Designing an antibody against peptidase M52

The target, peptidase M52 from Actinomycetes (possibly a single domain of it): MSTVIIGIGNTYRRDDGVGPVVAAAVGEQKLPGVRVVAGIEDPLSLLEVWPGAALAVLVDAAVASPPAPGRIHRIAAGEVTAPGGLSTHDLDIAGALALGRALGRAPERLVLFTVEAADTSHGIGLTPPVAAAVPQVVGAIMAEIGGFG

The starting antibody Fv: VH: DVQLQESGPSLVKPSQTLSLTCSVTGDSIRSKLWSWIRKFPGNRLEYMGFVLGKETTYYNPSLKSRISITRDTSKNQYYLDLNSVTTEDTATYYCANNMPAYWGQGTLVTVSA VL: DIVLTQSPATLSVTPGNSVSLSCRASQSIDFFLHWYQQKSHESPRLLIKYAAERLSGIPSRFSGSGSGTDFTLSINSVETEDFGMYFCQQSLPLPWTFGGGTKLEIK

Antibody residues carry H: or L: for the heavy or light chain and are numbered sequentially along each; target residues have no prefix. Every structure and change in binding here is computed, not measured.

The site is a largely nonpolar helical surface, including L44, L47, L91, A94, G95, A98, L99, A102 and L103, with the charged D42, E48, D92 and R105 and a loop bearing V80. Initially the heavy chain lies over L44 and L103, the light chain covers L91 to A98, and both reach L99.

Design 1. H:S31R/H:K54D/H:M99F is predicted to improve affinity over the starting design. H:D54 trades the lysine's backbone hydrogen bond to E48 for a salt bridge with R105, despite sitting near the like-charged E48. In CDR-H3, H:F99 extends the methionine's contact with G95 to L44 and L99, while H:R31 only grazes S45. The bridge and wider packing plausibly outweigh contacts lost from H:L52 to L44 and L:Y50 to the L91 backbone. All three mutations carry forward.

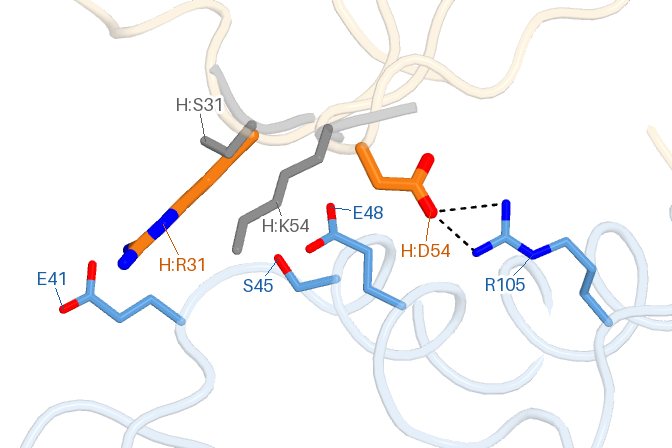
H:K54D and H:S31R near E41, S45, E48 and R105, with old side chains gray, new ones orange and target residues blue. Each close-up shows one of several predicted models, with close polar atoms joined by dashes; the text goes by what most predictions agree on, which may be fewer bonds.

Design 2. The H:G53L/L:Y50R/L:S91R variant is expected to associate far less readily than the best design so far. H:L53 gains packing against E48, but L:R91 finds no steady partner. In CDR-L2, arginine gives up the tyrosine's packing on L91, D92 and G95, and the L:K49 salt bridge to D92 disappears. Extra positive charge seems a poor substitute for the ring, even beside an aspartate.

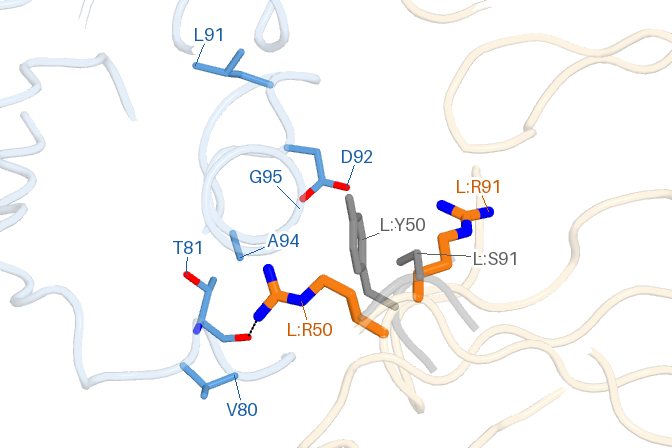
L:Y50R and L:S91R with V80, L91, D92, A94 and G95.

Design 3. With H:N98D/L:Y50L present, the modelled hold on the target loosens. Leucine keeps the tyrosine's contact with L91 but loses D92 and G95, suggesting that greasiness alone cannot replace a broad ring. H:D98 brushes L44, where the asparagine brushed both L44 and D42.

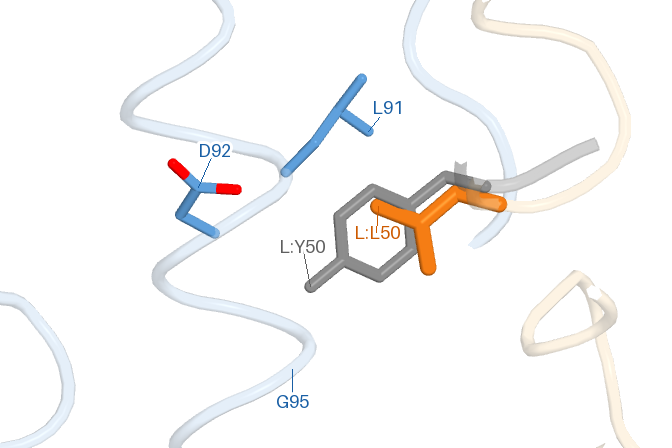
L:Y50L with L91, D92 and G95.

Design 4. After H:R30K/L:L92F, predicted affinity is sharply reduced. H:K30 skims E48, as the arginine did. In CDR-L3, L:F92 packs on A98, which the leucine only grazed, and H:T56 gains R105, while L:F31 loses V80. The larger ring may shift the light chain, but these contacts hardly explain so large a drop.

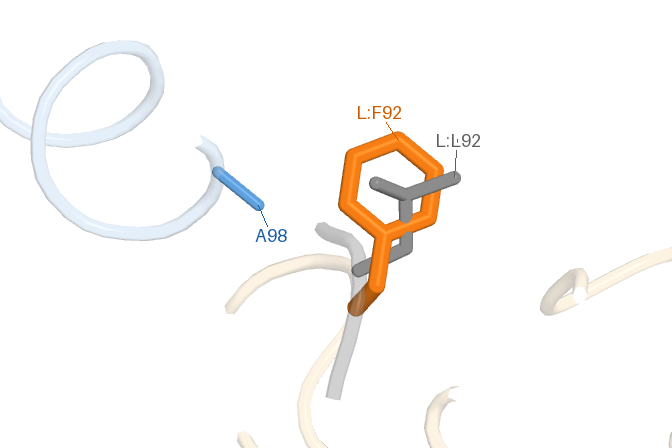
L:L92F beside A98.

Design 5. H:L33R/H:Y58D brings a steep decline in computed affinity. The antibody can no longer be placed reliably on the target. Previously H:L33 lightly touched L44 and L99, and H:Y58 packed on L103. Both mutations put charge against leucines, which cannot repay the cost of stripping away its water.

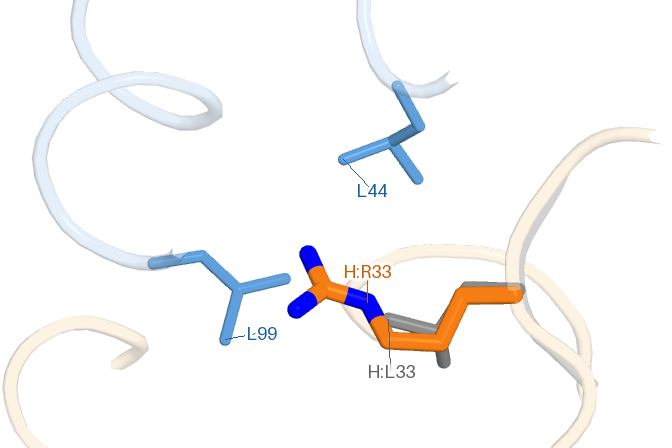
H:L33R, laid onto the earlier design's pose, with L44 and L99.

Design 6. The H:R30K/H:F50H variant is predicted to bind far less readily, and its position is uncertain. H:F50, in CDR-H2, had covered L99 and L103, a patch probably ill-suited to the smaller, more polar histidine. However, H:R30K also appears in design 4, so that conservative-looking change near E48 cannot be assumed harmless.

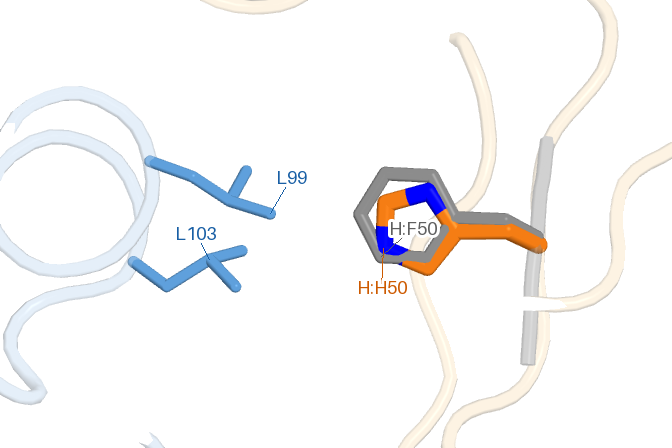
H:F50H, laid onto the earlier design's pose, with L99 and L103.

Design 7. Given H:G53L/H:D54Y/L:S91H, the expected hold loosens greatly. No dependable arrangement emerges, so only the old contacts can guide us. Tyrosine cannot make the H:D54 salt bridge to R105. The other two mutations enlarge small residues that just reached E48 and A98, possibly crowding the interface.

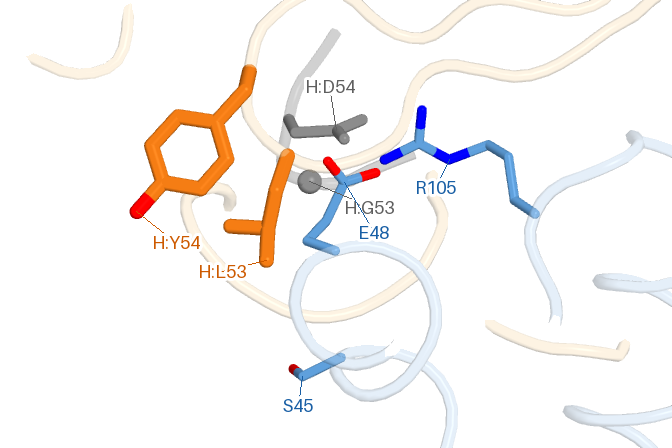
H:D54Y and H:G53L with S45, E48 and R105.

Design 8. After H:R31I/H:L33M, computed affinity is reduced. In CDR-H1, isoleucine grazes S45 just as arginine did, and H:M33 packs on L44 and L99, which the leucine only brushed. The contacts do not explain the decline, a reminder that more packing need not mean a better design.

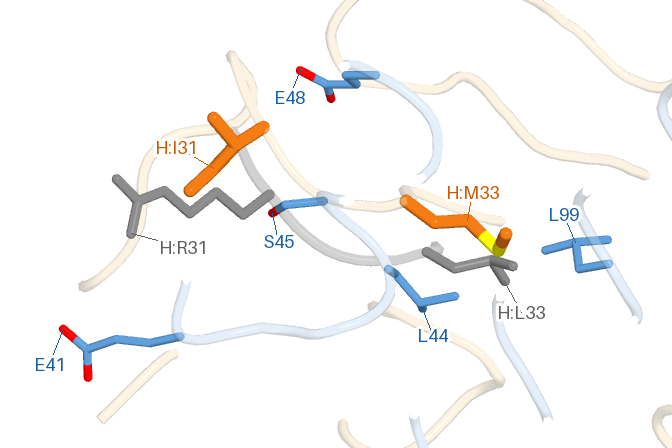
H:L33M and H:R31I with L44, S45, E48 and L99.

Design 9. L:F31Y/L:L94V lowers predicted affinity. In CDR-L1, phenylalanine had packed on V80, T81, L91 and A94; tyrosine lies against A82 and P83 instead, perhaps displaced by its hydroxyl. The shorter L:V94 scarcely reaches L99 and A102 and loses L103, all of which the leucine covered. L:Y50 also loses G95, so the light chain appears less snugly seated.

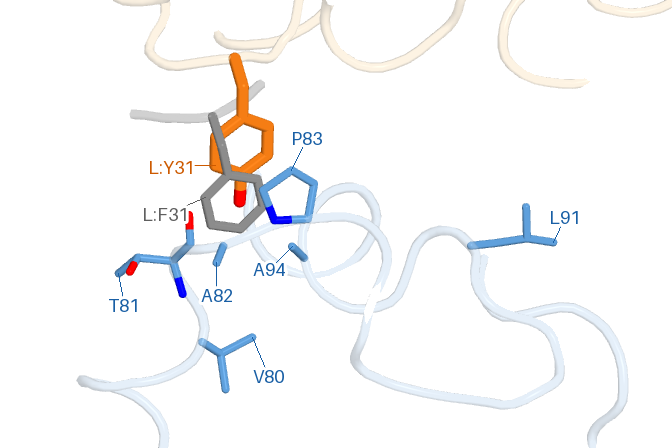
L:F31Y with V80, T81, A82, P83, L91 and A94.

Design 10. The H:L52V/L:F31L/L:L92P variant is expected to associate far less readily, with no trustworthy placement. Valine shortens the side chain that packed on L47, and leucine removes the ring that lay between V80 and L91. Proline, at a position near A98 and A102, constrains the CDR-L3 backbone. Any of these could be responsible.

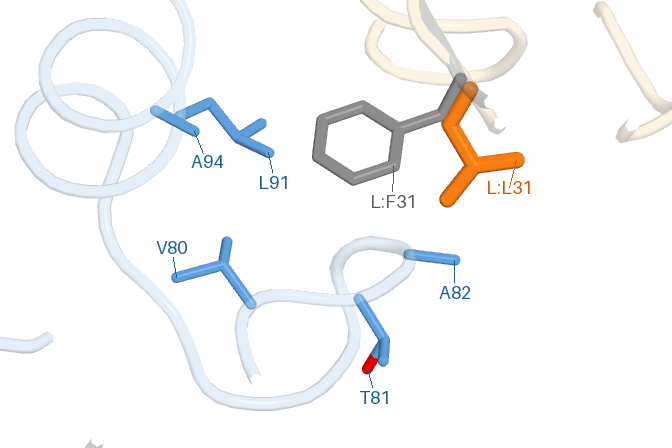
L:F31L, laid onto the earlier design's pose, with V80, T81, L91 and A94.

Design 11. With H:K32S/H:L33P/H:F99W in place, the modelled hold slackens. H:W99 keeps the phenylalanine's contacts and adds A96, and H:P33 packs on L44. But H:S32 loses the lysine's packing and backbone hydrogen bond with D42. Backbone bonds depend on loop shape, so the neighbouring proline may matter as much as the serine.

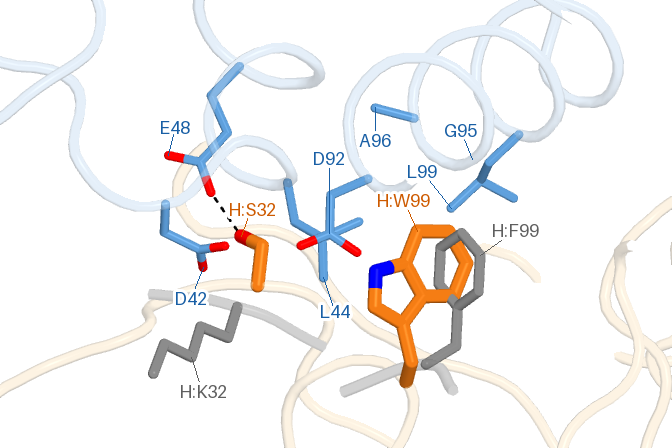
H:F99W and H:K32S with D42, L44, G95, A96 and L99.

Design 12. After H:F50W/H:G53K/L:F31I, predicted affinity falls steeply, and the binding geometry is unresolved. Tryptophan may be too bulky where H:F50 met L99 and L103, and isoleucine lacks the flat face L:F31 offered V80 and L91. Lysine near E48 looks attractive on charge, but replaces a glycine whose flexibility the loop may need.

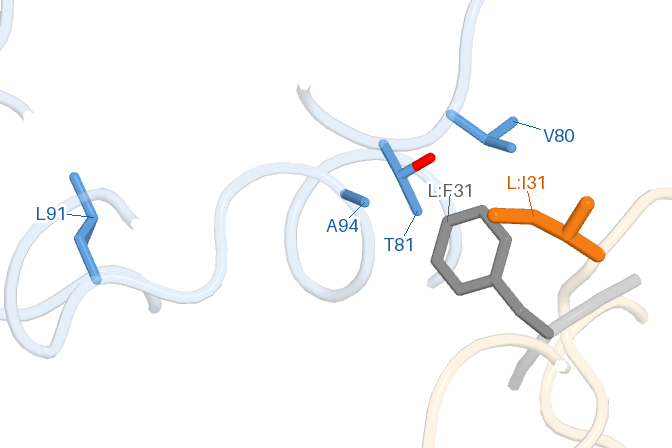
L:F31I with V80, T81, L91 and A94.

Design 13. H:G53H/L:F32V gives a decline in computed affinity. Histidine packs on L44 and hydrogen-bonds to E48, which glycine only skirted. Valine, however, merely brushes A98, where L:F32 covered A94, G95 and A98. L:Y50 shifts from L91 toward A94 and G95, and L:L94 loses L103. Such small target residues leave a shallow surface that probably needs a large ring to cover it.

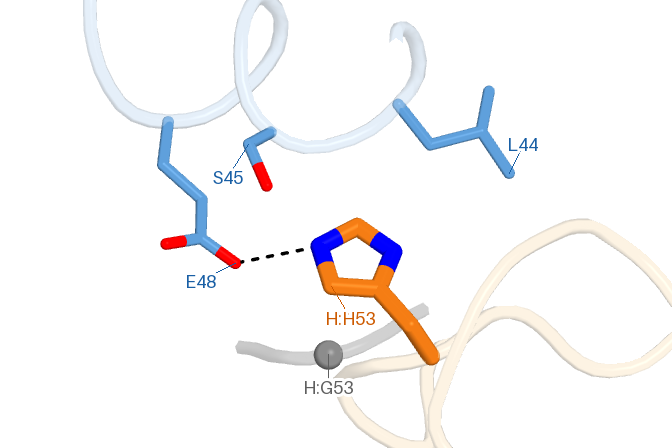
H:G53H with L44, S45 and E48.

Design 14. The H:N98D/L:E53V variant is predicted to associate more readily than the best design so far. L:V53 only grazes T88 and L91, surrendering the glutamate's hydrogen bond and packing, and H:D98 has no steady contact. L:Y50 loses G95 but gains a hydrogen bond to D92. That bond, or removing negative charge from the vicinity of D92, may help, though neither mutation is tested alone. Both carry forward.

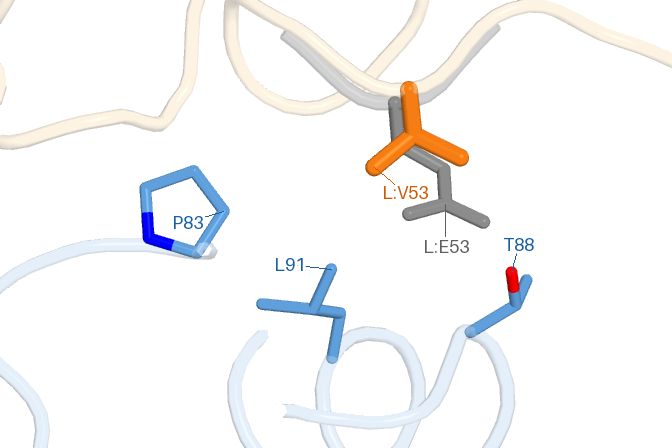
L:E53V with P83, T88 and L91.

Design 15. When H:Y58G/L:Y50N is added, the expected hold weakens. Glycine abandons the contact with L103. Asparagine only skims P83 and L91, losing the tyrosine's packing and its hydrogen bond to D92, and H:K32 loses its bond to D42. As with arginine and leucine, the replacement for L:Y50 covers less of this helix.

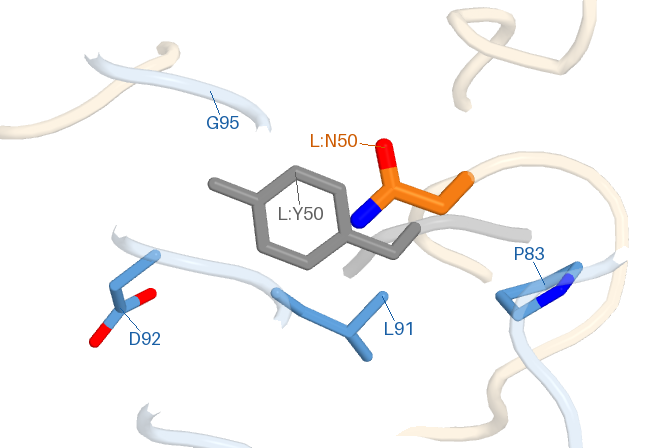
L:Y50N with P83, L91, D92 and G95.

Design 16. After H:D54Y/L:K49Q, predicted affinity is reduced. H:Y54 only brushes E48 and loses the salt bridge to R105, while L:Q49, a framework residue, no longer reaches D92. Relieving the like-charge contact with E48 apparently does not make up for losing these charge pairs.

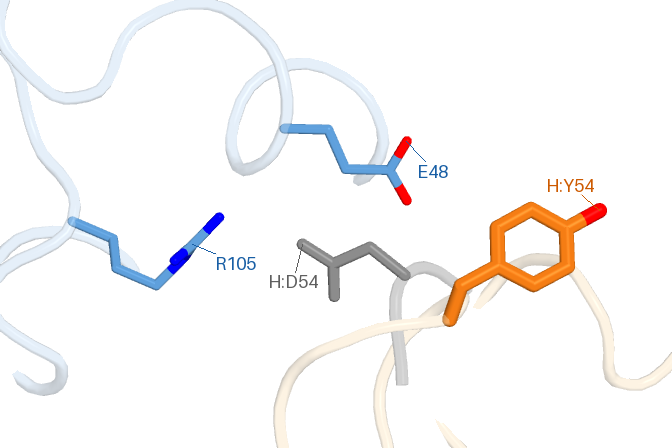
H:D54Y with E48 and R105.

The best design overall is design 14, which carries H:S31R/H:K54D/H:N98D/H:M99F/L:E53V. It is predicted to bind far better than the starting antibody, and its interface is modelled with confidence.

Its sequence: VH: DVQLQESGPSLVKPSQTLSLTCSVTGDSIRRKLWSWIRKFPGNRLEYMGFVLGDETTYYNPSLKSRISITRDTSKNQYYLDLNSVTTEDTATYYCANDFPAYWGQGTLVTVSA VL: DIVLTQSPATLSVTPGNSVSLSCRASQSIDFFLHWYQQKSHESPRLLIKYAAVRLSGIPSRFSGSGSGTDFTLSINSVETEDFGMYFCQQSLPLPWTFGGGTKLEIK

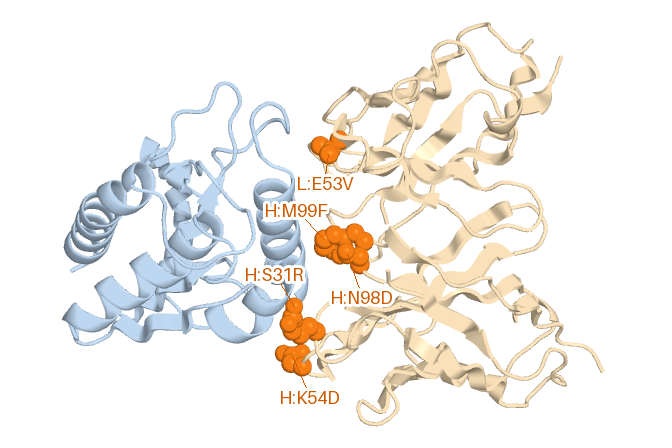
The whole final complex, with the target pale blue, the antibody pale orange and side chains that differ from the start as orange spheres.

For this target, the predictions favor a nonpolar, largely aromatic centre. H:F50, H:Y58, L:L94 and L:W96 cover the patch formed by L99, A102 and L103, and H:L33 meets L44. Phenylalanines at L:31 and L:32 suit V80 and L91 and the shallow A94, G95 and A98 surface, while tyrosine at L:50 both packs on L91 and hydrogen-bonds to D92. Around that centre, they favor matched polar partners: lysine at L:49 for D92, aspartate at H:54 and the hydroxyl of H:T56 for R105, and a CDR-H1 shape that preserves the backbone hydrogen bond between H:K32 and D42.

The predictions argue against shrinking or swapping those rings, placing charge against the target's leucines, removing the salt bridges, or enlarging H:G53 and L:S91. Since mutations always come in combination here, these preferences are inferences, best supported where different substitutions point the same way, as at L:Y50, L:F31, H:L33 and H:G53.